# Reviewing a nanobody against a Roseobacteraceae DUF1849 protein

A loop tryptophan is the landmark of this site on the target, a DUF1849 domain-containing protein from Roseobacteraceae. The site also includes a loop bearing isoleucine and histidines, and strands that mix charged and nonpolar side chains.

Target sequence: MLKTVLSALFILTAQAAAADYATIKSVRATQKGGLWSFTVTISHEDRGWEHFSDAWRVVDKTGKQIAIRELIHPHVDEQPLTRSLSGIDLPDNMKEVGIQVRDTVGGWNPEIKRVPLK

Starting nanobody (VHH): QVQLQESGGGLVQAGGSLRLSCTTSGLTVSTIHTSWFRQAPGEEREFVGAILATNGYTDYADSVKGRFTISRDNAKNTFYLQMNSLKTEDTAVYYCAAPLPGQSMALDRIKYWGQGTQVTVSS

In silico complex, binder last:
Amino acid sequence: MLKTVLSALFILTAQAAAADYATIKSVRATQKGGLWSFTVTISHEDRGWEHFSDAWRVVDKTGKQIAIRELIHPHVDEQPLTRSLSGIDLPDNMKEVGIQVRDTVGGWNPEIKRVPLK
Amino acid sequence: QVQLQESGGGLVQAGGSLRLSCTTSGLTVSTIHTSWFRQAPGEEREFVGAILATNGYTDYADSVKGRFTISRDNAKNTFYLQMNSLKTEDTAVYYCAAPLPGQSMALDRIKYWGQGTQVTVSS
Repeated sequence: MLKTVLSALFILTAQAAAADYATIKSVRATQKGGLWSFTVTISHEDRGWEHFSDAWRVVDKTGKQIAIRELIHPHVDEQPLTRSLSGIDLPDNMKEVGIQVRDTVGGWNPEIKRVPLK
Repeated sequence: QVQLQESGGGLVQAGGSLRLSCTTSGLTVSTIHTSWFRQAPGEEREFVGAILATNGYTDYADSVKGRFTISRDNAKNTFYLQMNSLKTEDTAVYYCAAPLPGQSMALDRIKYWGQGTQVTVSS
């Protein structure tokens, strides 16, 4: 009896509108001359200046930003979108990074794409 | 006091070239993202291209990609829009623009706008 009342209170299905986060379709990491480059493909239903994917970033294992690639403007007709960022100096012992993507409404997608460095 | 001022607009025949300048004061051009927008009569202002402060990466609207090039001259605190292979649909008032330092290029974060310079491409 008391168990049934607690279960009903816990099942708050927030039918909140699903966040329209940008998503990462692929990441390629390459190294040249001791510096890393990342080529990241994302997907998002960009709608114009009021709602578009505006950046992706490289984070460490704690989620701290190492580098950011701004996507500059809406890409309504260029989805999936592929952009690169080069010249990233990473510690020699770093074995992976995370990639996150941001949109102007939802912010950073909380899902972090883990990318091995080799 | 931050100011952006465009120059170099004018009348040019289709297929021709024109170079716009944007002189900045109150900010160092190498430390800010800088961009060009344009507005034709009766149209909304549209993005043309930008150069990022941090790494010099450029990006362009599809309609101008391959024909327009943005560059900067840090010694003159100036950035440029080189327009080649001009078409009549490139006719517009061209604006240079910048966000506050450290801000992204999202349109709602662009703080500084120039007064505009007219480019007219005749057939």

Every judgment of binding here, like every structure, comes from prediction rather than measurement. Numbering is sequential along each chain and follows no antibody scheme.

At the start, the binder's framework residues Phe37 and Phe47 and its CDR3 residue Leu107 lie against target Trp49. CDR2 meets the target around Ile72 and along the strand from Arg83 to Ser86, while CDR1 reaches target Glu70. All edits are to the binder.

## Design 1: Arg109Asn

Arg109Asn, in CDR3, comes out ahead of the starting design in the prediction and is kept. The arginine forms a salt bridge with target Asp54, whereas the asparagine has no lasting partner, and binder Ala106 also loses its packing against target Phe52. These losses do not explain the gain.

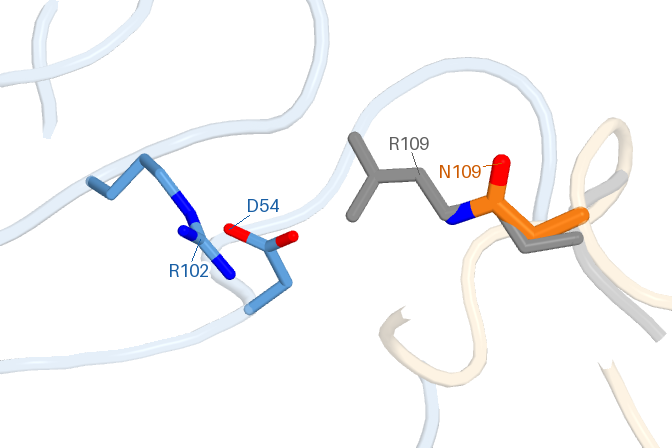
Arg109Asn near target Asp54 and Arg102, with the old side chain gray, the new one orange and target residues blue. In every panel, a dashed line is a polar contact in that particular model; some don't hold up in repeat predictions, and the text doesn't count them.

## Design 2: Thr54Ile

Adding Thr54Ile in CDR2 moves the design ahead in the prediction, so this edit also stays. Neither threonine nor the more hydrophobic isoleucine touches the target consistently, which leaves the cause open.

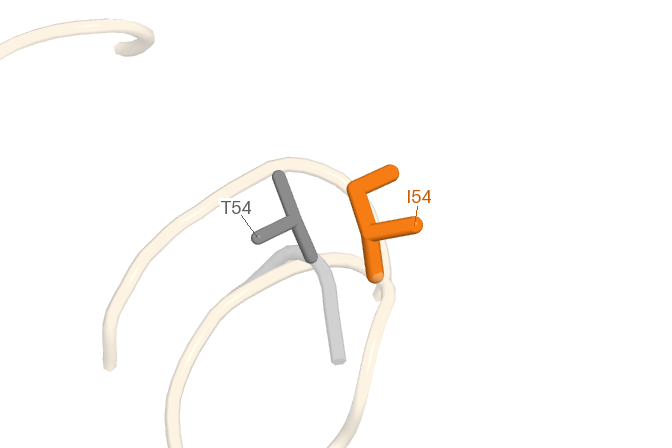
Thr54Ile, with no target residue close enough to draw.

## Design 3: Tyr57Phe

With Tyr57Phe in CDR2, the prediction falls far behind the best design so far, and tyrosine stays. The tyrosine rests against target Arg69 and Leu85 and hydrogen-bonds to the backbone of target Ser86. Phenylalanine lacks only the hydroxyl, yet the binder can no longer be placed reliably, suggesting that this hydrogen bond is an anchor.

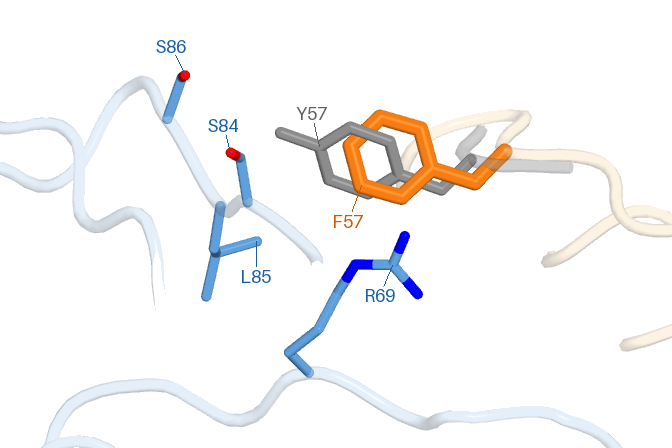
Tyr57Phe beside target Arg69, Ser84, Leu85 and Ser86.

## Design 4: Tyr57Trp

Tyr57Trp also comes out far behind in the prediction and is dropped. No dependable pose emerges. Tryptophan is aromatic and can donate a hydrogen bond, but its larger ring system probably cannot match tyrosine's reach to target Ser86 while fitting against Arg69 and Leu85.

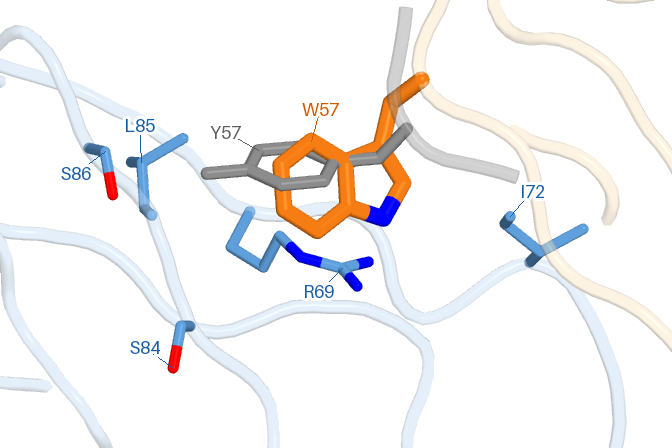
Tyr57Trp among target Arg69, Ile72, Leu85 and Ser86.

## Design 5: Ala50Leu

The prediction puts Ala50Leu, in CDR2, far behind, so alanine remains. Alanine only grazes target Ile72, and with leucine the model finds no convincing complex. What looks like room for more packing may be too tight for a branched side chain.

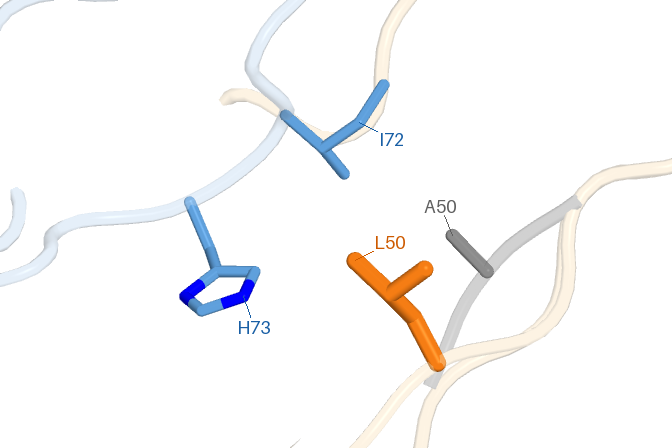
Ala50Leu next to target Ile72 and His73.

## Design 6: Leu52Phe

Leu52Phe, also in CDR2, lands far behind in the prediction and is set aside. Leucine fits against target Glu70 and Ile72, while the phenylalanine variant has no trustworthy pose. Both are hydrophobic, so the ring's size and flat shape are the likely trouble.

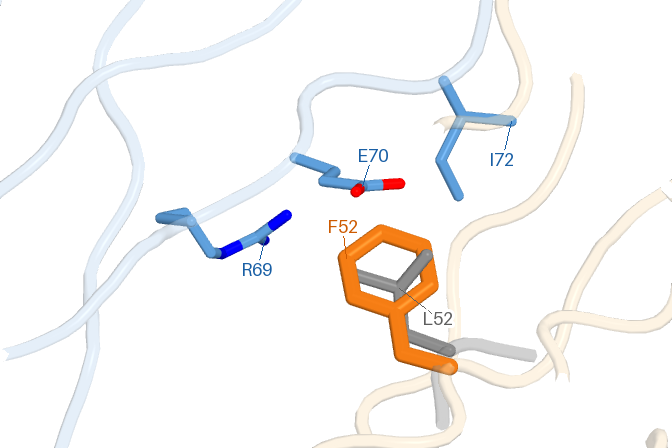
Leu52Phe with target Arg69, Glu70 and Ile72.

## Design 7: Asp59Arg

Asp59Arg, in CDR2, leaves the design far behind in the prediction and is not kept. Aspartate lies against target Ile72 and His73, hydrogen-bonds to His73 and His75, and forms a salt bridge with Arg83. With arginine, the binder's placement becomes uncertain, plausibly because a long, positive side chain cannot serve a network built around a short carboxylate.

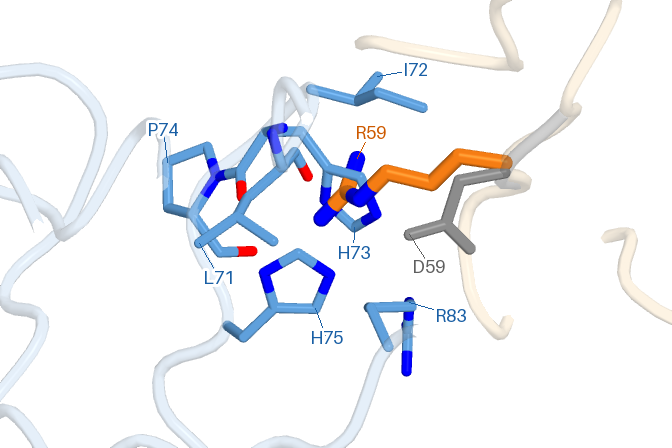
Asp59Arg laid onto the earlier design's pose, with target Ile72, His73, His75 and Arg83.

## Design 8: Leu52Val

Leu52Val comes out behind in the prediction, and leucine is retained. Valine still meets target Glu70 and Ile72, so the partners are unchanged. Being shorter, it may fill the space less well, whereas phenylalanine may overfill it.

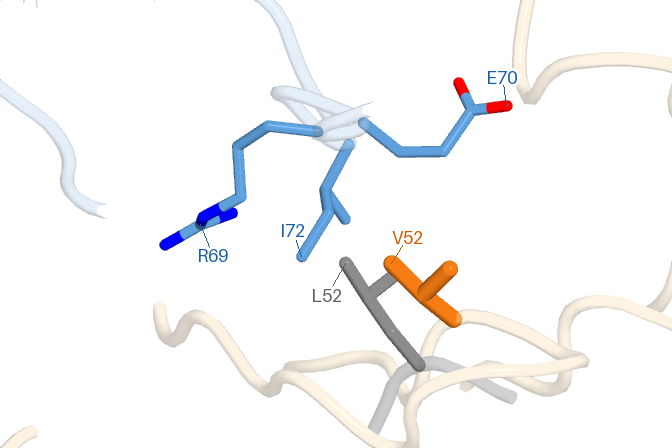
Leu52Val beside target Arg69, Glu70 and Ile72.

## Design 9: Leu107Glu

In CDR3, Leu107Glu falls behind the best design so far in the prediction and is discarded. Both side chains lie against target Trp49. Leucine is probably the better partner for that largely nonpolar ring, since shielding a carboxylate from water is costly.

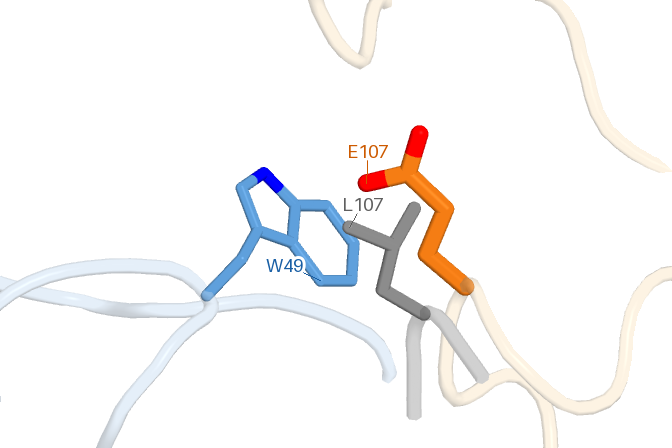
Leu107Glu with target Trp49.

## Design 10: Ala50Pro

Ala50Pro finishes behind in the prediction, so alanine again stays. The binder adopts a different pose, with proline against target Trp49 in place of alanine's light touch on target Ile72. Together with the leucine result, this suggests that the original pose suits a small, simple residue here.

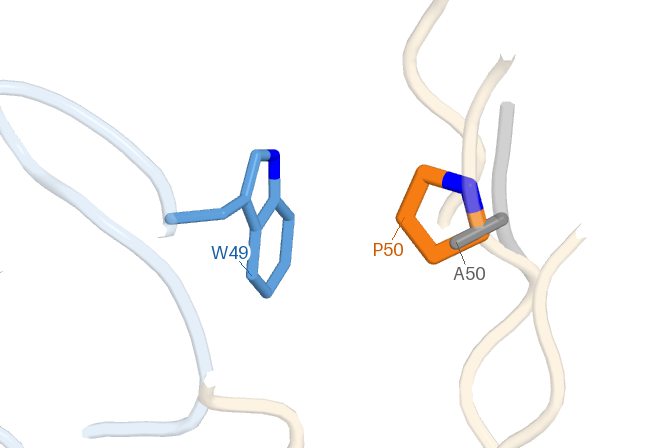
Ala50Pro near target Trp49, with the old binder laid onto the new pose.

## Design 11: Ser104Thr

Ser104Thr, in CDR3, comes out about level in the prediction and is not carried forward. Serine brushes target Asp54, Glu70 and Arg102, while threonine, with its extra methyl group, settles against Glu70. That closer contact brings no evident benefit.

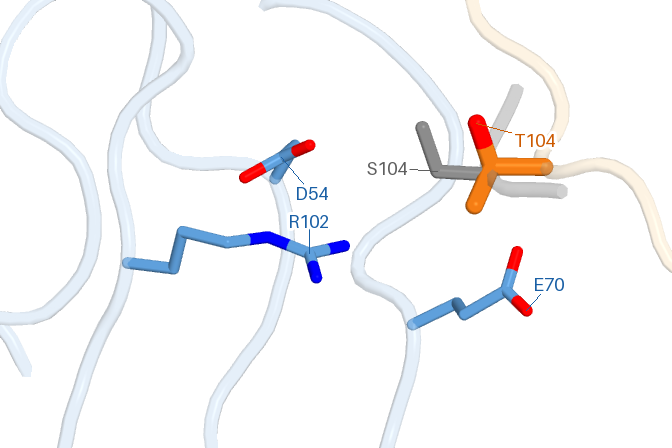
Ser104Thr among target Asp54, Glu70 and Arg102.

## Design 12: Tyr57Asn

Tyr57Asn drops far behind in the prediction and is rejected. The model cannot place this variant with confidence. Asparagine can hydrogen-bond, but is probably too short to cover target Arg69 and Leu85 and reach Ser86. All the replacements tried here point to a need for both tyrosine's ring and its precisely placed hydroxyl.

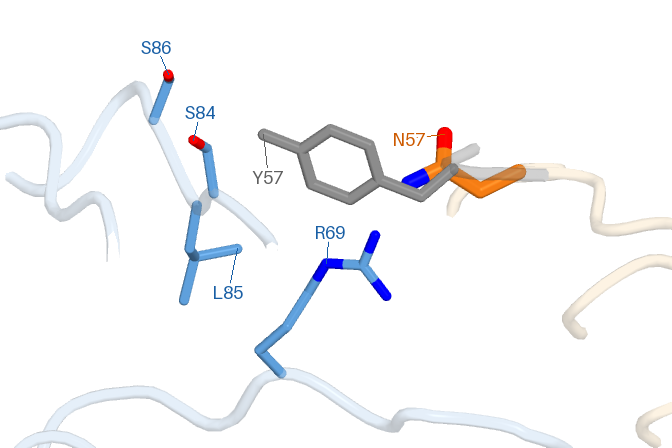
Tyr57Asn with target Arg69, Ser84, Leu85 and Ser86.

## Design 13: Pro99Asn

Pro99Asn, in CDR3, comes out far ahead in the prediction and joins Arg109Asn and Thr54Ile. Neither proline nor asparagine holds a steady contact with the target, but contacts appear in CDR2. Binder Ala50 now packs against target Ile72, binder Ile54 meets target Leu85, and binder Asn55 hydrogen-bonds to the backbone of target Ser86. Removing proline's backbone constraint may let CDR3 relax and the whole binder seat more closely.

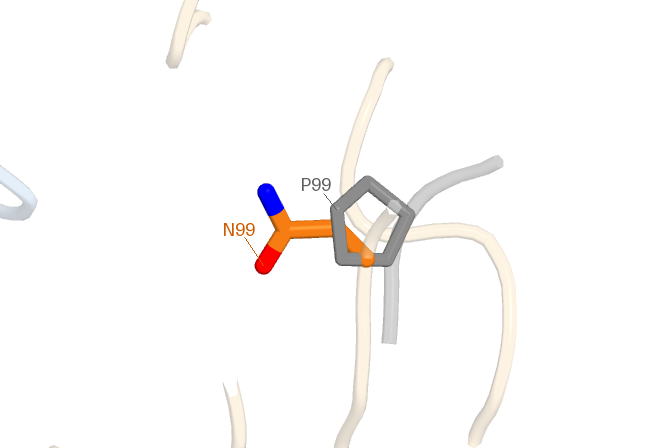
Pro99Asn, with no target residue near enough to show.

## Design 14: Leu52Arg

Against this new best design so far, Leu52Arg is far behind in the prediction and is dropped. Leucine's packing against target Glu70 and Ile72 gives way to an unreliable pose. Although arginine could in principle pair with the glutamate, this position seems to call for a nonpolar side chain of leucine's size.

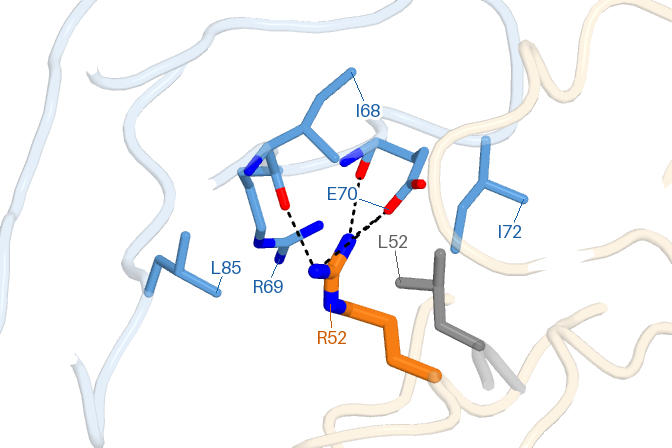
Leu52Arg among target Ile68, Arg69, Glu70, Ile72 and Leu85.

## Design 15: Pro101Arg

The CDR3 edit Pro101Arg ends far behind in the prediction, so this proline stays. It only skims target Glu70, and arginine yields no credible complex despite its complementary charge. So light a contact explains little; the proline may shape the loop, or arginine may simply not fit.

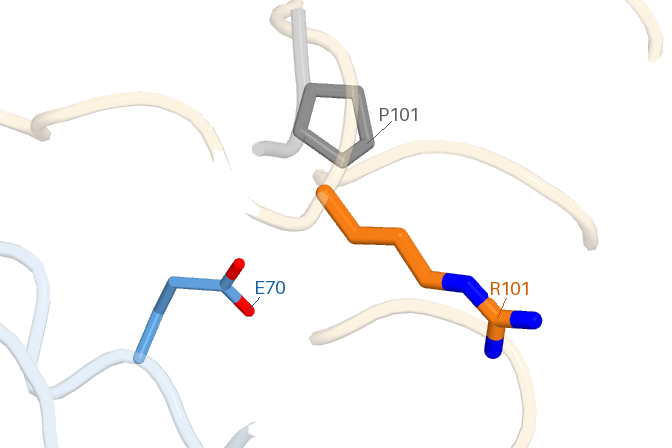
Pro101Arg near target Glu70.

## Design 16: Asp59Asn

Asp59Asn sends the design far behind in the prediction and is not adopted. Aspartate hydrogen-bonds to target His73 and His75 and pairs with Arg83, though it sits near the like charge of target Glu78. Asparagine would remove that repulsion at similar size, yet gives no secure pose. As with arginine, losing the negative charge is a likely cause.

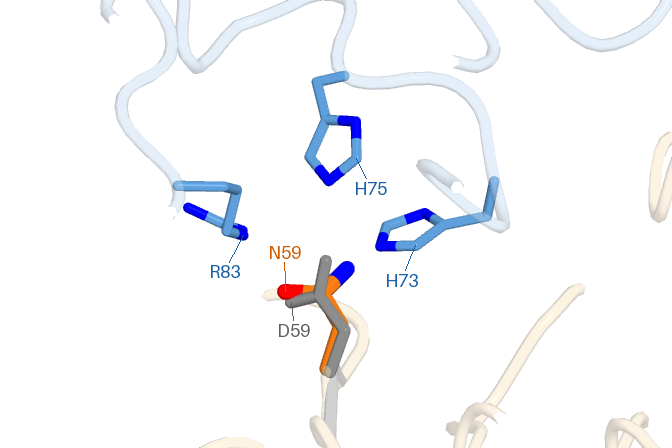
Asp59Asn laid onto the earlier design's pose, with target His73, His75 and Arg83.

## Design 17: His33Asn

His33Asn, in CDR1, comes out ahead in the prediction and is kept. Asparagine preserves histidine's hydrogen bond to target Glu70 but gives up its packing against Glu70 and Ile72. Elsewhere, the backbone of binder Gly102 gains a hydrogen bond to target Arg102, and binder Asp59 is no longer close to target Glu78.

In exchange, binder Ala50 loses its packing against target Ile72, and binder Ser104 loses a hydrogen bond to target Asp54. The smaller side chain may permit a resettling that is favorable on balance.

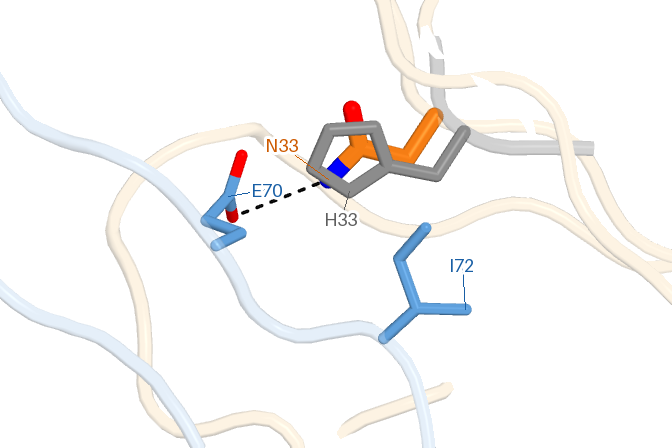
His33Asn beside target Glu70 and Ile72.

## What this target wants from a binder

The best design overall combines His33Asn, Thr54Ile, Pro99Asn and Arg109Asn. It comes out far ahead of the start in the prediction, with a confidently modelled interface.

Final sequence: QVQLQESGGGLVQAGGSLRLSCTTSGLTVSTINTSWFRQAPGEEREFVGAILAINGYTDYADSVKGRFTISRDNAKNTFYLQMNSLKTEDTAVYYCAANLPGQSMALDNIKYWGQGTQVTVSS

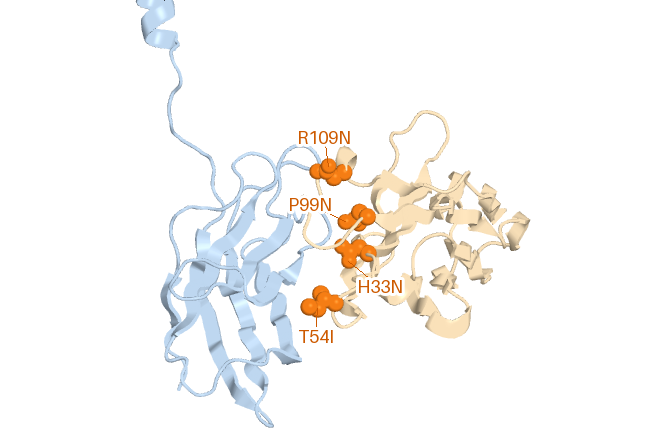
The whole final complex, with the target pale blue, the binder pale orange and side chains that differ from the start as orange spheres.

The predictions favor a closely fitted CDR2. That means tyrosine at binder position 57 for target Arg69, Leu85 and the Ser86 backbone; aspartate at 59 for target His73, His75 and Arg83; leucine at 52 against target Glu70 and Ile72; and a small alanine at 50. Binder Ile54 and Asn55 extend the contact along target Leu85 and Ser86.

At target Trp49, the predictions prefer leucine to glutamate at binder position 107, alongside the untested framework residues Phe37 and Phe47. A compact hydrogen-bonding asparagine at binder position 33 suits target Glu70. In the final model, the CDR3 backbone bonds to target Asp54, Glu70 and Arg102, while binder Met105 lies across target Phe52 and Ile72. Asparagine is favored at binder positions 99 and 109, apparently through indirect effects.

The predictions argue against replacing binder Tyr57, removing the negative charge at 59, enlarging 50, resizing 52, or placing arginine at 52 or 101, however inviting target Glu70 looks as a salt-bridge partner.